Biochemist: A helical tyrosine, next to a histidine, marks this site on our target, a phage integrase family protein from Enterobacteriaceae. The starting design is a 91-residue minibinder.

The target: MMTNNSLSALASEQIRASANGYSFLLYDTSWTLDRNITINLADIHYYLPDGSLDGCLRTLAFYASNRSSSHTKNIFERFQHMLRKTGAREITDIVLINYRSMLSPATEWYLATIRGFLRSWHELGYPGISKEVIRLLDGWTLKGNRKGGCG

The starting binder: FKLRLVKEFEEFKEEFFSKLRKEAGKGLVEREEFHEIVNNLDKLVKEFVAEVEEAPDTEESERRLSALLEGYKRNYNRLLRRIERREEEMQ

Modelled complex:
Amino acid sequence: MMTNNSLSALASEQIRASANGYSFLLYDTSWTLDRNITINLADIHYYLPDGSLDGCLRTLAFYASNRSSSHTKNIFERFQHMLRKTGAREITDIVLINYRSMLSPATEWYLATIRGFLRSWHELGYPGISKEVIRLLDGWTLKGNRKGGCG
Amino acid sequence: FKLRLVKEFEEFKEEFFSKLRKEAGKGLVEREEFHEIVNNLDKLVKEFVAEVEEAPDTEESERRLSALLEGYKRNYNRLLRRIERREEEMQ
Repeated sequence: MMTNNSLSALASEQIRASANGYSFLLYDTSWTLDRNITINLADIHYYLPDGSLDGCLRTLAFYASNRSSSHTKNIFERFQHMLRKTGAREITDIVLINYRSMLSPATEWYLATIRGFLRSWHELGYPGISKEVIRLLDGWTLKGNRKGGCG
Repeated sequence: FKLRLVKEFEEFKEEFFSKLRKEAGKGLVEREEFHEIVNNLDKLVKEFVAEVEEAPDTEESERRLSALLEGYKRNYNRLLRRIERREEEMQ
């Protein structure tokens, strides 16, 4: 199940998870983040072309190394949900507008989570997320904004 | 020889996934089939790496594992060629 740390780490790019003693290979379709959490990235591999795939995996790996396994899983699941619902092969303004139209007030936080992920992706400098996408997302008021409280 | 074989199979896997994604983008591989293929190859590579690490450091082990690797590569290349032919057969 787990990758072999000595030879695989020398042959391929290994990422250390934030949970002690856990690591994974960036391009593996299964990442075990802690003893209870394993995510399967096959849909990410299916939908995204090579350049966007690399950016997505590296951004998600950043979370896997720097945030809890549960937080990383939540981000992964919300982003995967968007890919499944939209069939998107690229993350564009149109894809995000379409996805938002599929959400209800009760599920709007999915897009808030995805917005944070896409901002990190763009900020880290990996390919796949344009400045135009970030501008669109920054203009949206999503669940969790406190109106009037932000003076 | 161990690092060479492992690196060779890991690189083969990544190249194969890239080619399979291109065929999926053409609609020649459905989502469920894509999942099966990539998960099976990923598991196979992990199993091969484990076997390489446990093997004695002998010429006989190198010959055996090299032959095994070539067999796996041939099988997956054949699978990819069958998928690629779907485009031609749809004409």

Structural biologist: Every structure and outcome here is computed, and none is measured.

Biochemist: In the opening round, does L3R gain or lose affinity?

Structural biologist: It is predicted to lose affinity. L3, on the binder's first helix, rests against target L10 and A11. Arginine finds no steady partner, and binder V6 and K7 lose their contacts too. That nonpolar patch probably suits a charge poorly.

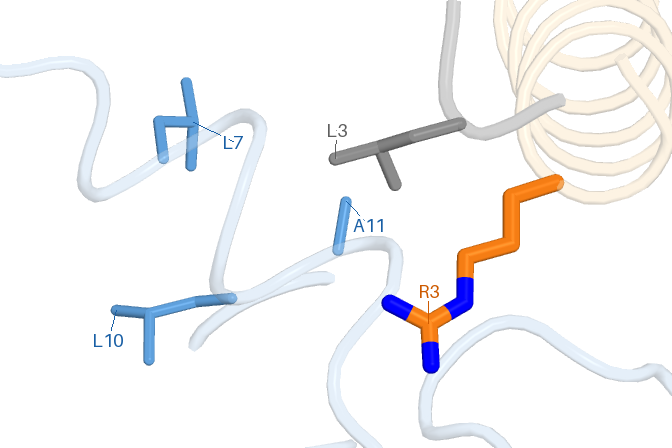
L3R near target L7, L10 and A11, with the old side chain gray, the new one orange and target residues blue. In every panel, a dashed line is a polar contact in that particular model; only those that persist from model to model count as bonds in the text.

Biochemist: Would A24W tighten or loosen the grip?

Structural biologist: Loosen it greatly, by prediction. Binder A24 lies against that tyrosine, target Y46. With tryptophan no reliable complex emerges, perhaps because the large ring lacks room.

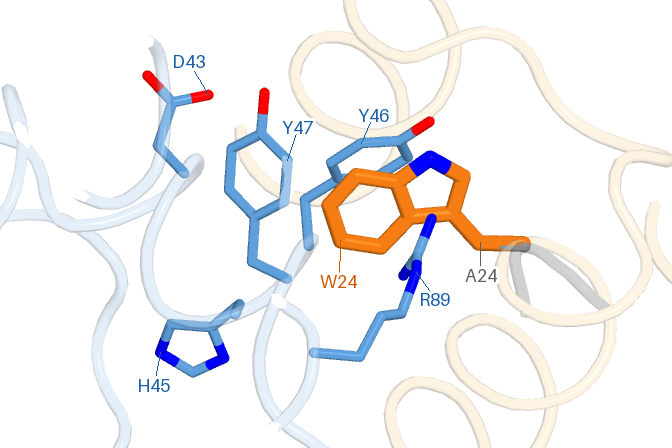
A24W, overlaid on the earlier pose, near target H45, Y46 and Y47.

Biochemist: True or false: S18N/N39S binds less tightly than the incumbent, our best design so far.

Structural biologist: True, as modelled. Binder S18 hydrogen-bonds to target D50, and binder N39 to target T29 and N40. The replacements only graze D50 and T29. New bonds elsewhere apparently don't compensate, and either substitution could be responsible.

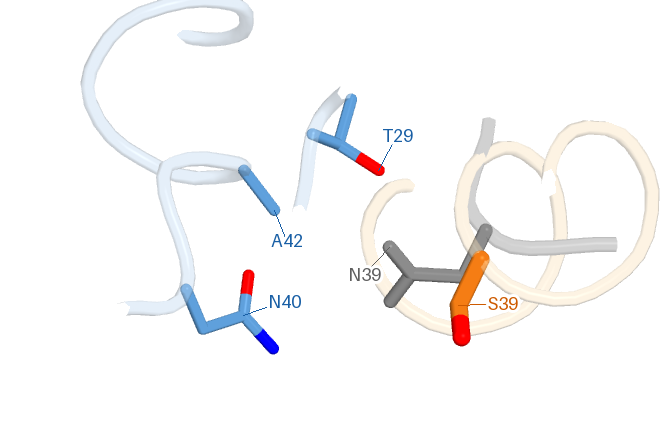
N39S near target T29, N40 and A42.

Biochemist: Does V49I raise, lower or preserve binding?

Structural biologist: It lowers predicted binding. Both side chains, on the binder's second helix, merely brush target S8. Contacts elsewhere come and go without clearly explaining the loss.

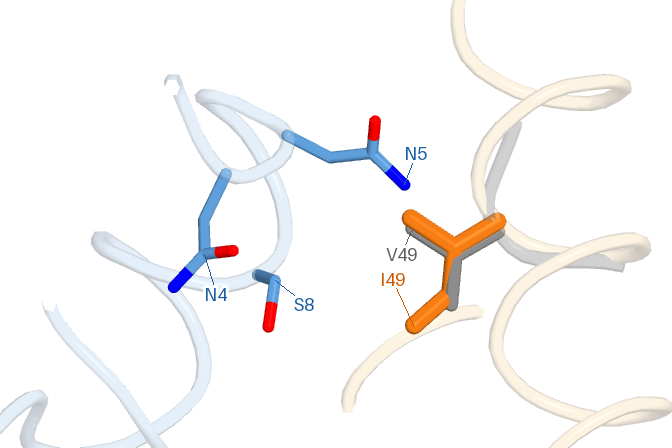
V49I near target N4, N5 and S8.

Biochemist: Tell me whether R31P/E54A gains or loses affinity.

Structural biologist: The prediction is a large loss, with no dependable pose. Binder R31 forms a salt bridge with target D43 and leans on target Y46, while binder E54 has no steady contact. Proline removes the charge and may distort the second helix, though its effect isn't isolated.

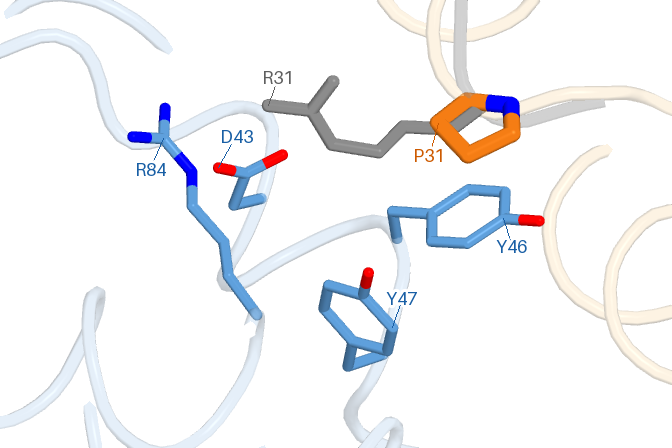
R31P near target D43, Y46, Y47 and R84.

Biochemist: Would K46V make the hold tighter or looser?

Structural biologist: Looser, in the model. Binder K46 pairs with D28 on a target loop. Valine gives up that salt bridge and hardly reaches target N5, so the lost charge is a likely cause.

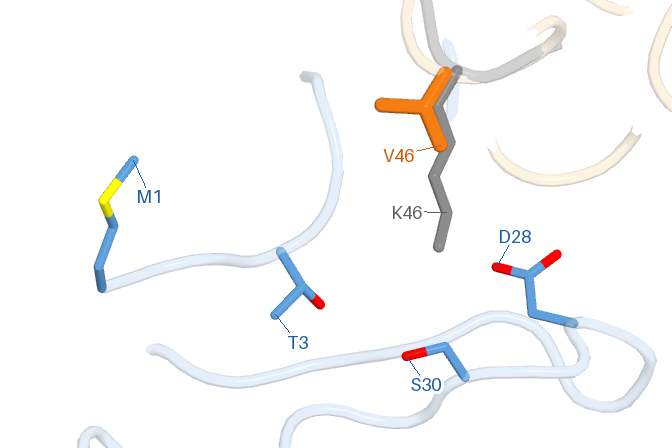
K46V near target D28 and S30.

Biochemist: True or false: E30V/F34M binds less tightly than the incumbent.

Structural biologist: True, and by a wide predicted margin. Binder E30, in a loop, only skims target Y46, but binder F34 sits against both H45 and Y46 of the target. The variant has no convincing placement. Methionine may be a poor stand-in among those rings, but the pair cannot be separated.

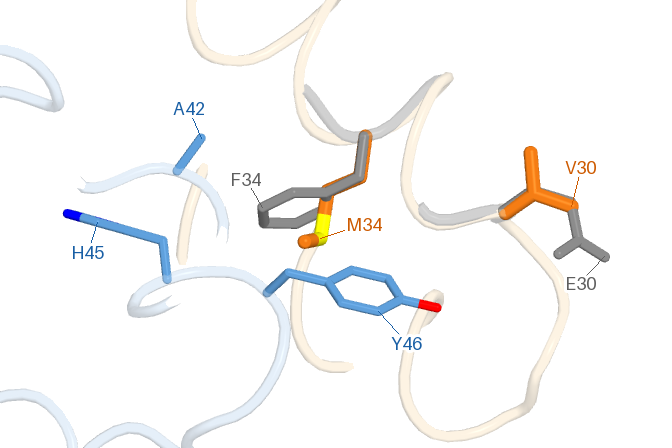
E30V/F34M, overlaid on the earlier pose, near target A42, H45 and Y46.

Biochemist: Does K46N raise, lower or preserve binding?

Structural biologist: It lowers computed binding sharply, leaving no trustworthy pose. Like valine, asparagine cannot form the salt bridge to target D28. Why it fares worse than valine is unclear.

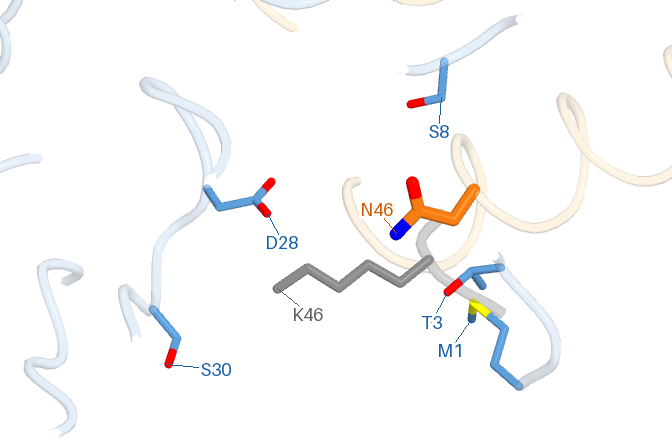
K46N near target D28 and S30.

Biochemist: Is R21Y a gain or a loss in affinity?

Structural biologist: A large predicted loss. Binder R21 lies along target H45 and L53 and pairs its charge with target D50. Tyrosine yields no reliable complex, plausibly because a rigid, neutral ring cannot do both jobs.

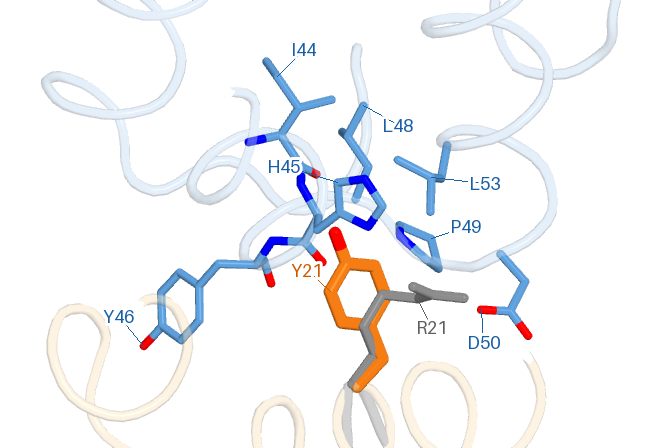
R21Y, overlaid on the earlier pose, near target H45, D50 and L53.

Biochemist: Would K7L/E10H tighten or loosen the grip?

Structural biologist: Tighten it greatly, the prediction says. At binder position 7, leucine keeps lysine's contact with target A11. Binder E10 sits near target D28, like charge against like, whereas histidine hydrogen-bonds to target S8 and nestles against S8, A11 and S12. Binder E14 also gains a bond to target S12. Less repulsion and better packing may both help, though neither substitution can take sole credit. This becomes the incumbent.

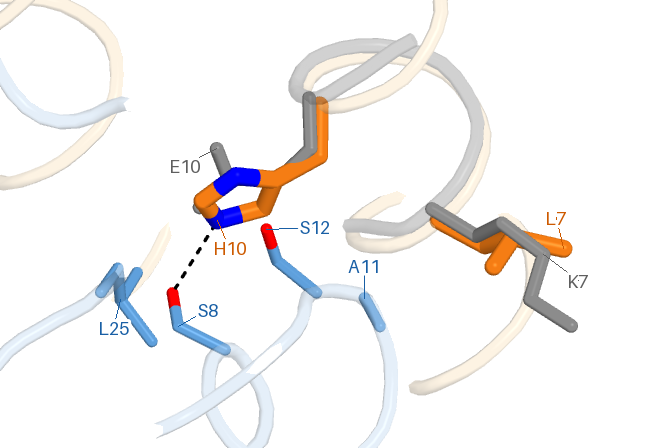
K7L/E10H near target S8, A11 and S12.

Biochemist: True or false: adding R21K/H35F makes it bind less tightly.

Structural biologist: True, by prediction. Lysine preserves arginine's contacts and adds bonds to the target backbone at H45 and L48. Phenylalanine touches target N40 and A42 but lacks binder H35's hydrogen bond to target D43. Binder S18's bond to target D50 also goes. Those polar losses may outweigh the gains.

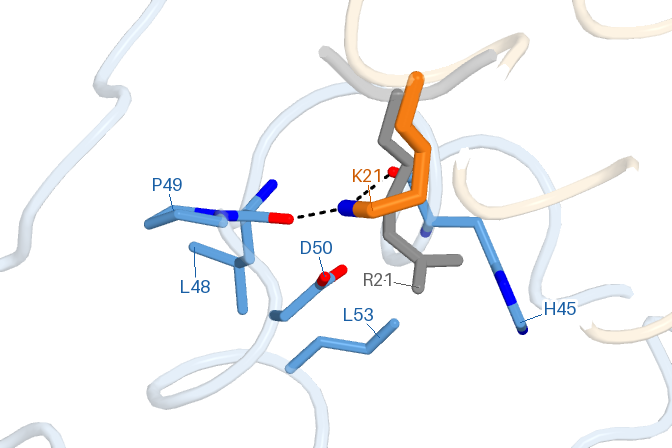
R21K near target H45, L48, D50 and L53.

Biochemist: Does L3V/F34Y raise, lower or preserve binding?

Structural biologist: It lowers modelled binding steeply, and the pose becomes uncertain. Valine may fall short of target L10, which binder L3 touches, or tyrosine's hydroxyl may fit badly by target H45 and Y46. This round cannot say which.

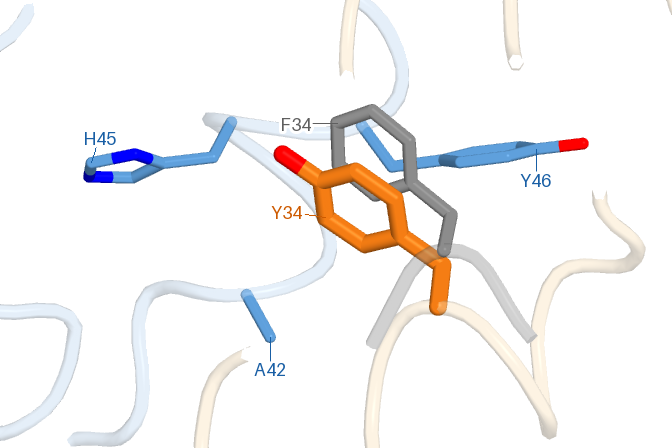
F34Y near target A42, H45 and Y46.

Biochemist: Does F34Q/K46R gain or lose affinity?

Structural biologist: It is expected to lose a great deal, with no credible docking. Arginine retains the charge facing target D28, while glutamine removes the ring against target H45 and Y46. That casts suspicion on F34Q, though binder F34 never changes alone.

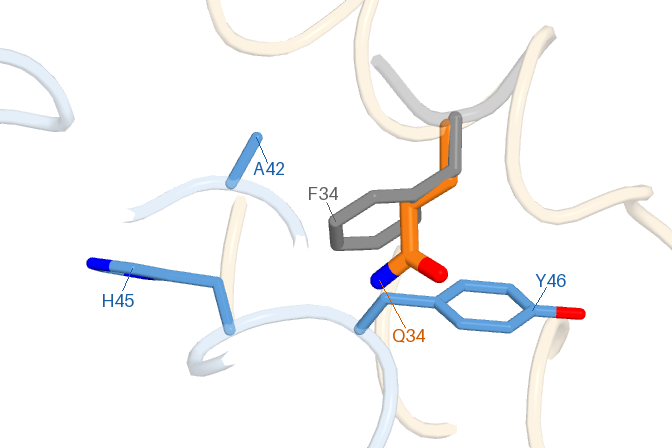
F34Q, overlaid on the earlier pose, near target A42, H45 and Y46.

Biochemist: Would S18R/R31Y tighten or loosen the hold?

Structural biologist: Loosen it, as computed. Arginine at binder position 18 touches target D50 without serine's hydrogen bond. Tyrosine at 31 contacts target Y46 and Y47 but trades the salt bridge with target D43 for a hydrogen bond. Extra packing seems not to repay the polar losses.

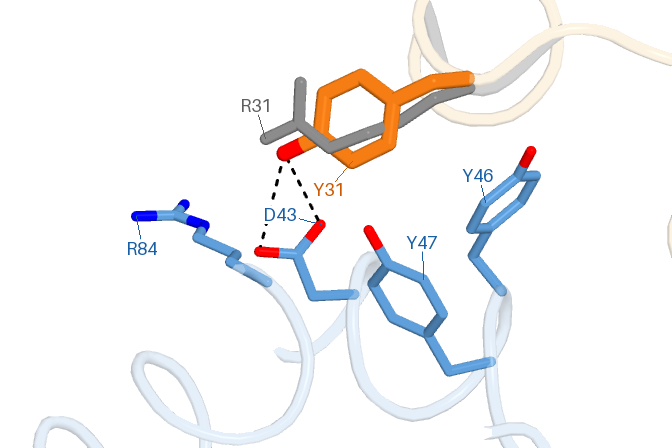
R31Y near target D43, Y46, Y47 and R84.

Biochemist: True or false: E14L binds less tightly than the incumbent.

Structural biologist: False; it is predicted to bind more tightly. Binder E14's hydrogen bond to target S12 gives way to leucine lying against target Y27. Binder F17 gains contact with target H45, while binder H10 loses target A11. Covering the aromatic ring is probably worth more than the exposed bond, and E14L is kept.

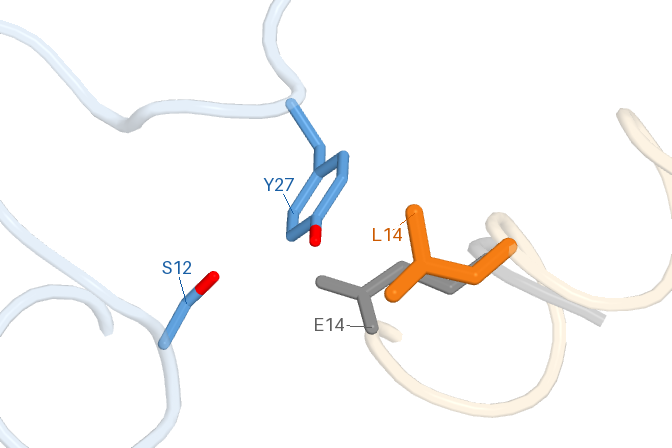
E14L near target S12 and Y27.

Biochemist: Which design is best overall?

Structural biologist: The one carrying K7L/E10H/E14L, predicted to bind far better than the start, with a confidently modelled interface.

Its sequence: FKLRLVLEFHEFKLEFFSKLRKEAGKGLVEREEFHEIVNNLDKLVKEFVAEVEEAPDTEESERRLSALLEGYKRNYNRLLRRIERREEEMQ

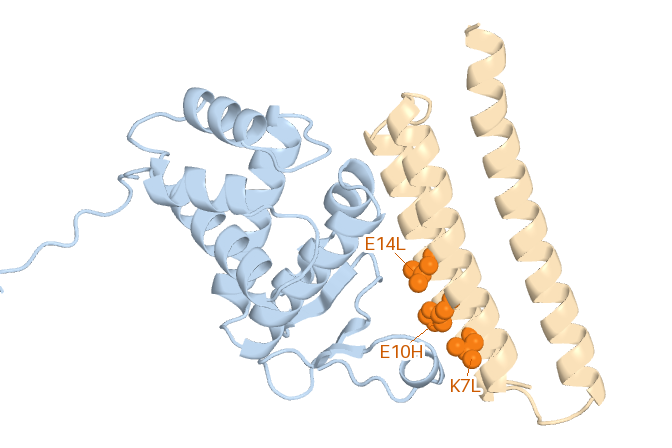
The final complex, with the target pale blue, the binder pale orange and side chains that differ from the start as orange spheres.

Biochemist: So what does this target want from a binder?

Structural biologist: The predictions favor leucines at binder positions 3, 7 and 14, against target L10, A11 and Y27, with histidine at 10 beside target S8 and S12. Around target H45 and Y46, they favor a small residue at binder position 24 and phenylalanine at 34. The target's aspartates suit positive partners: binder K46 for D28, R21 for D50 and R31 for D43. Binder S18, H35 and N39 supply hydrogen bonds worth keeping. The evidence for positions 7, 10, 18, 31, 34, 35 and 39 comes only from paired substitutions.

Avoid charge at binder position 3, bulk at 24, and neutral replacements at the salt bridges. An acid at 10, near target D28, also looks unfavorable.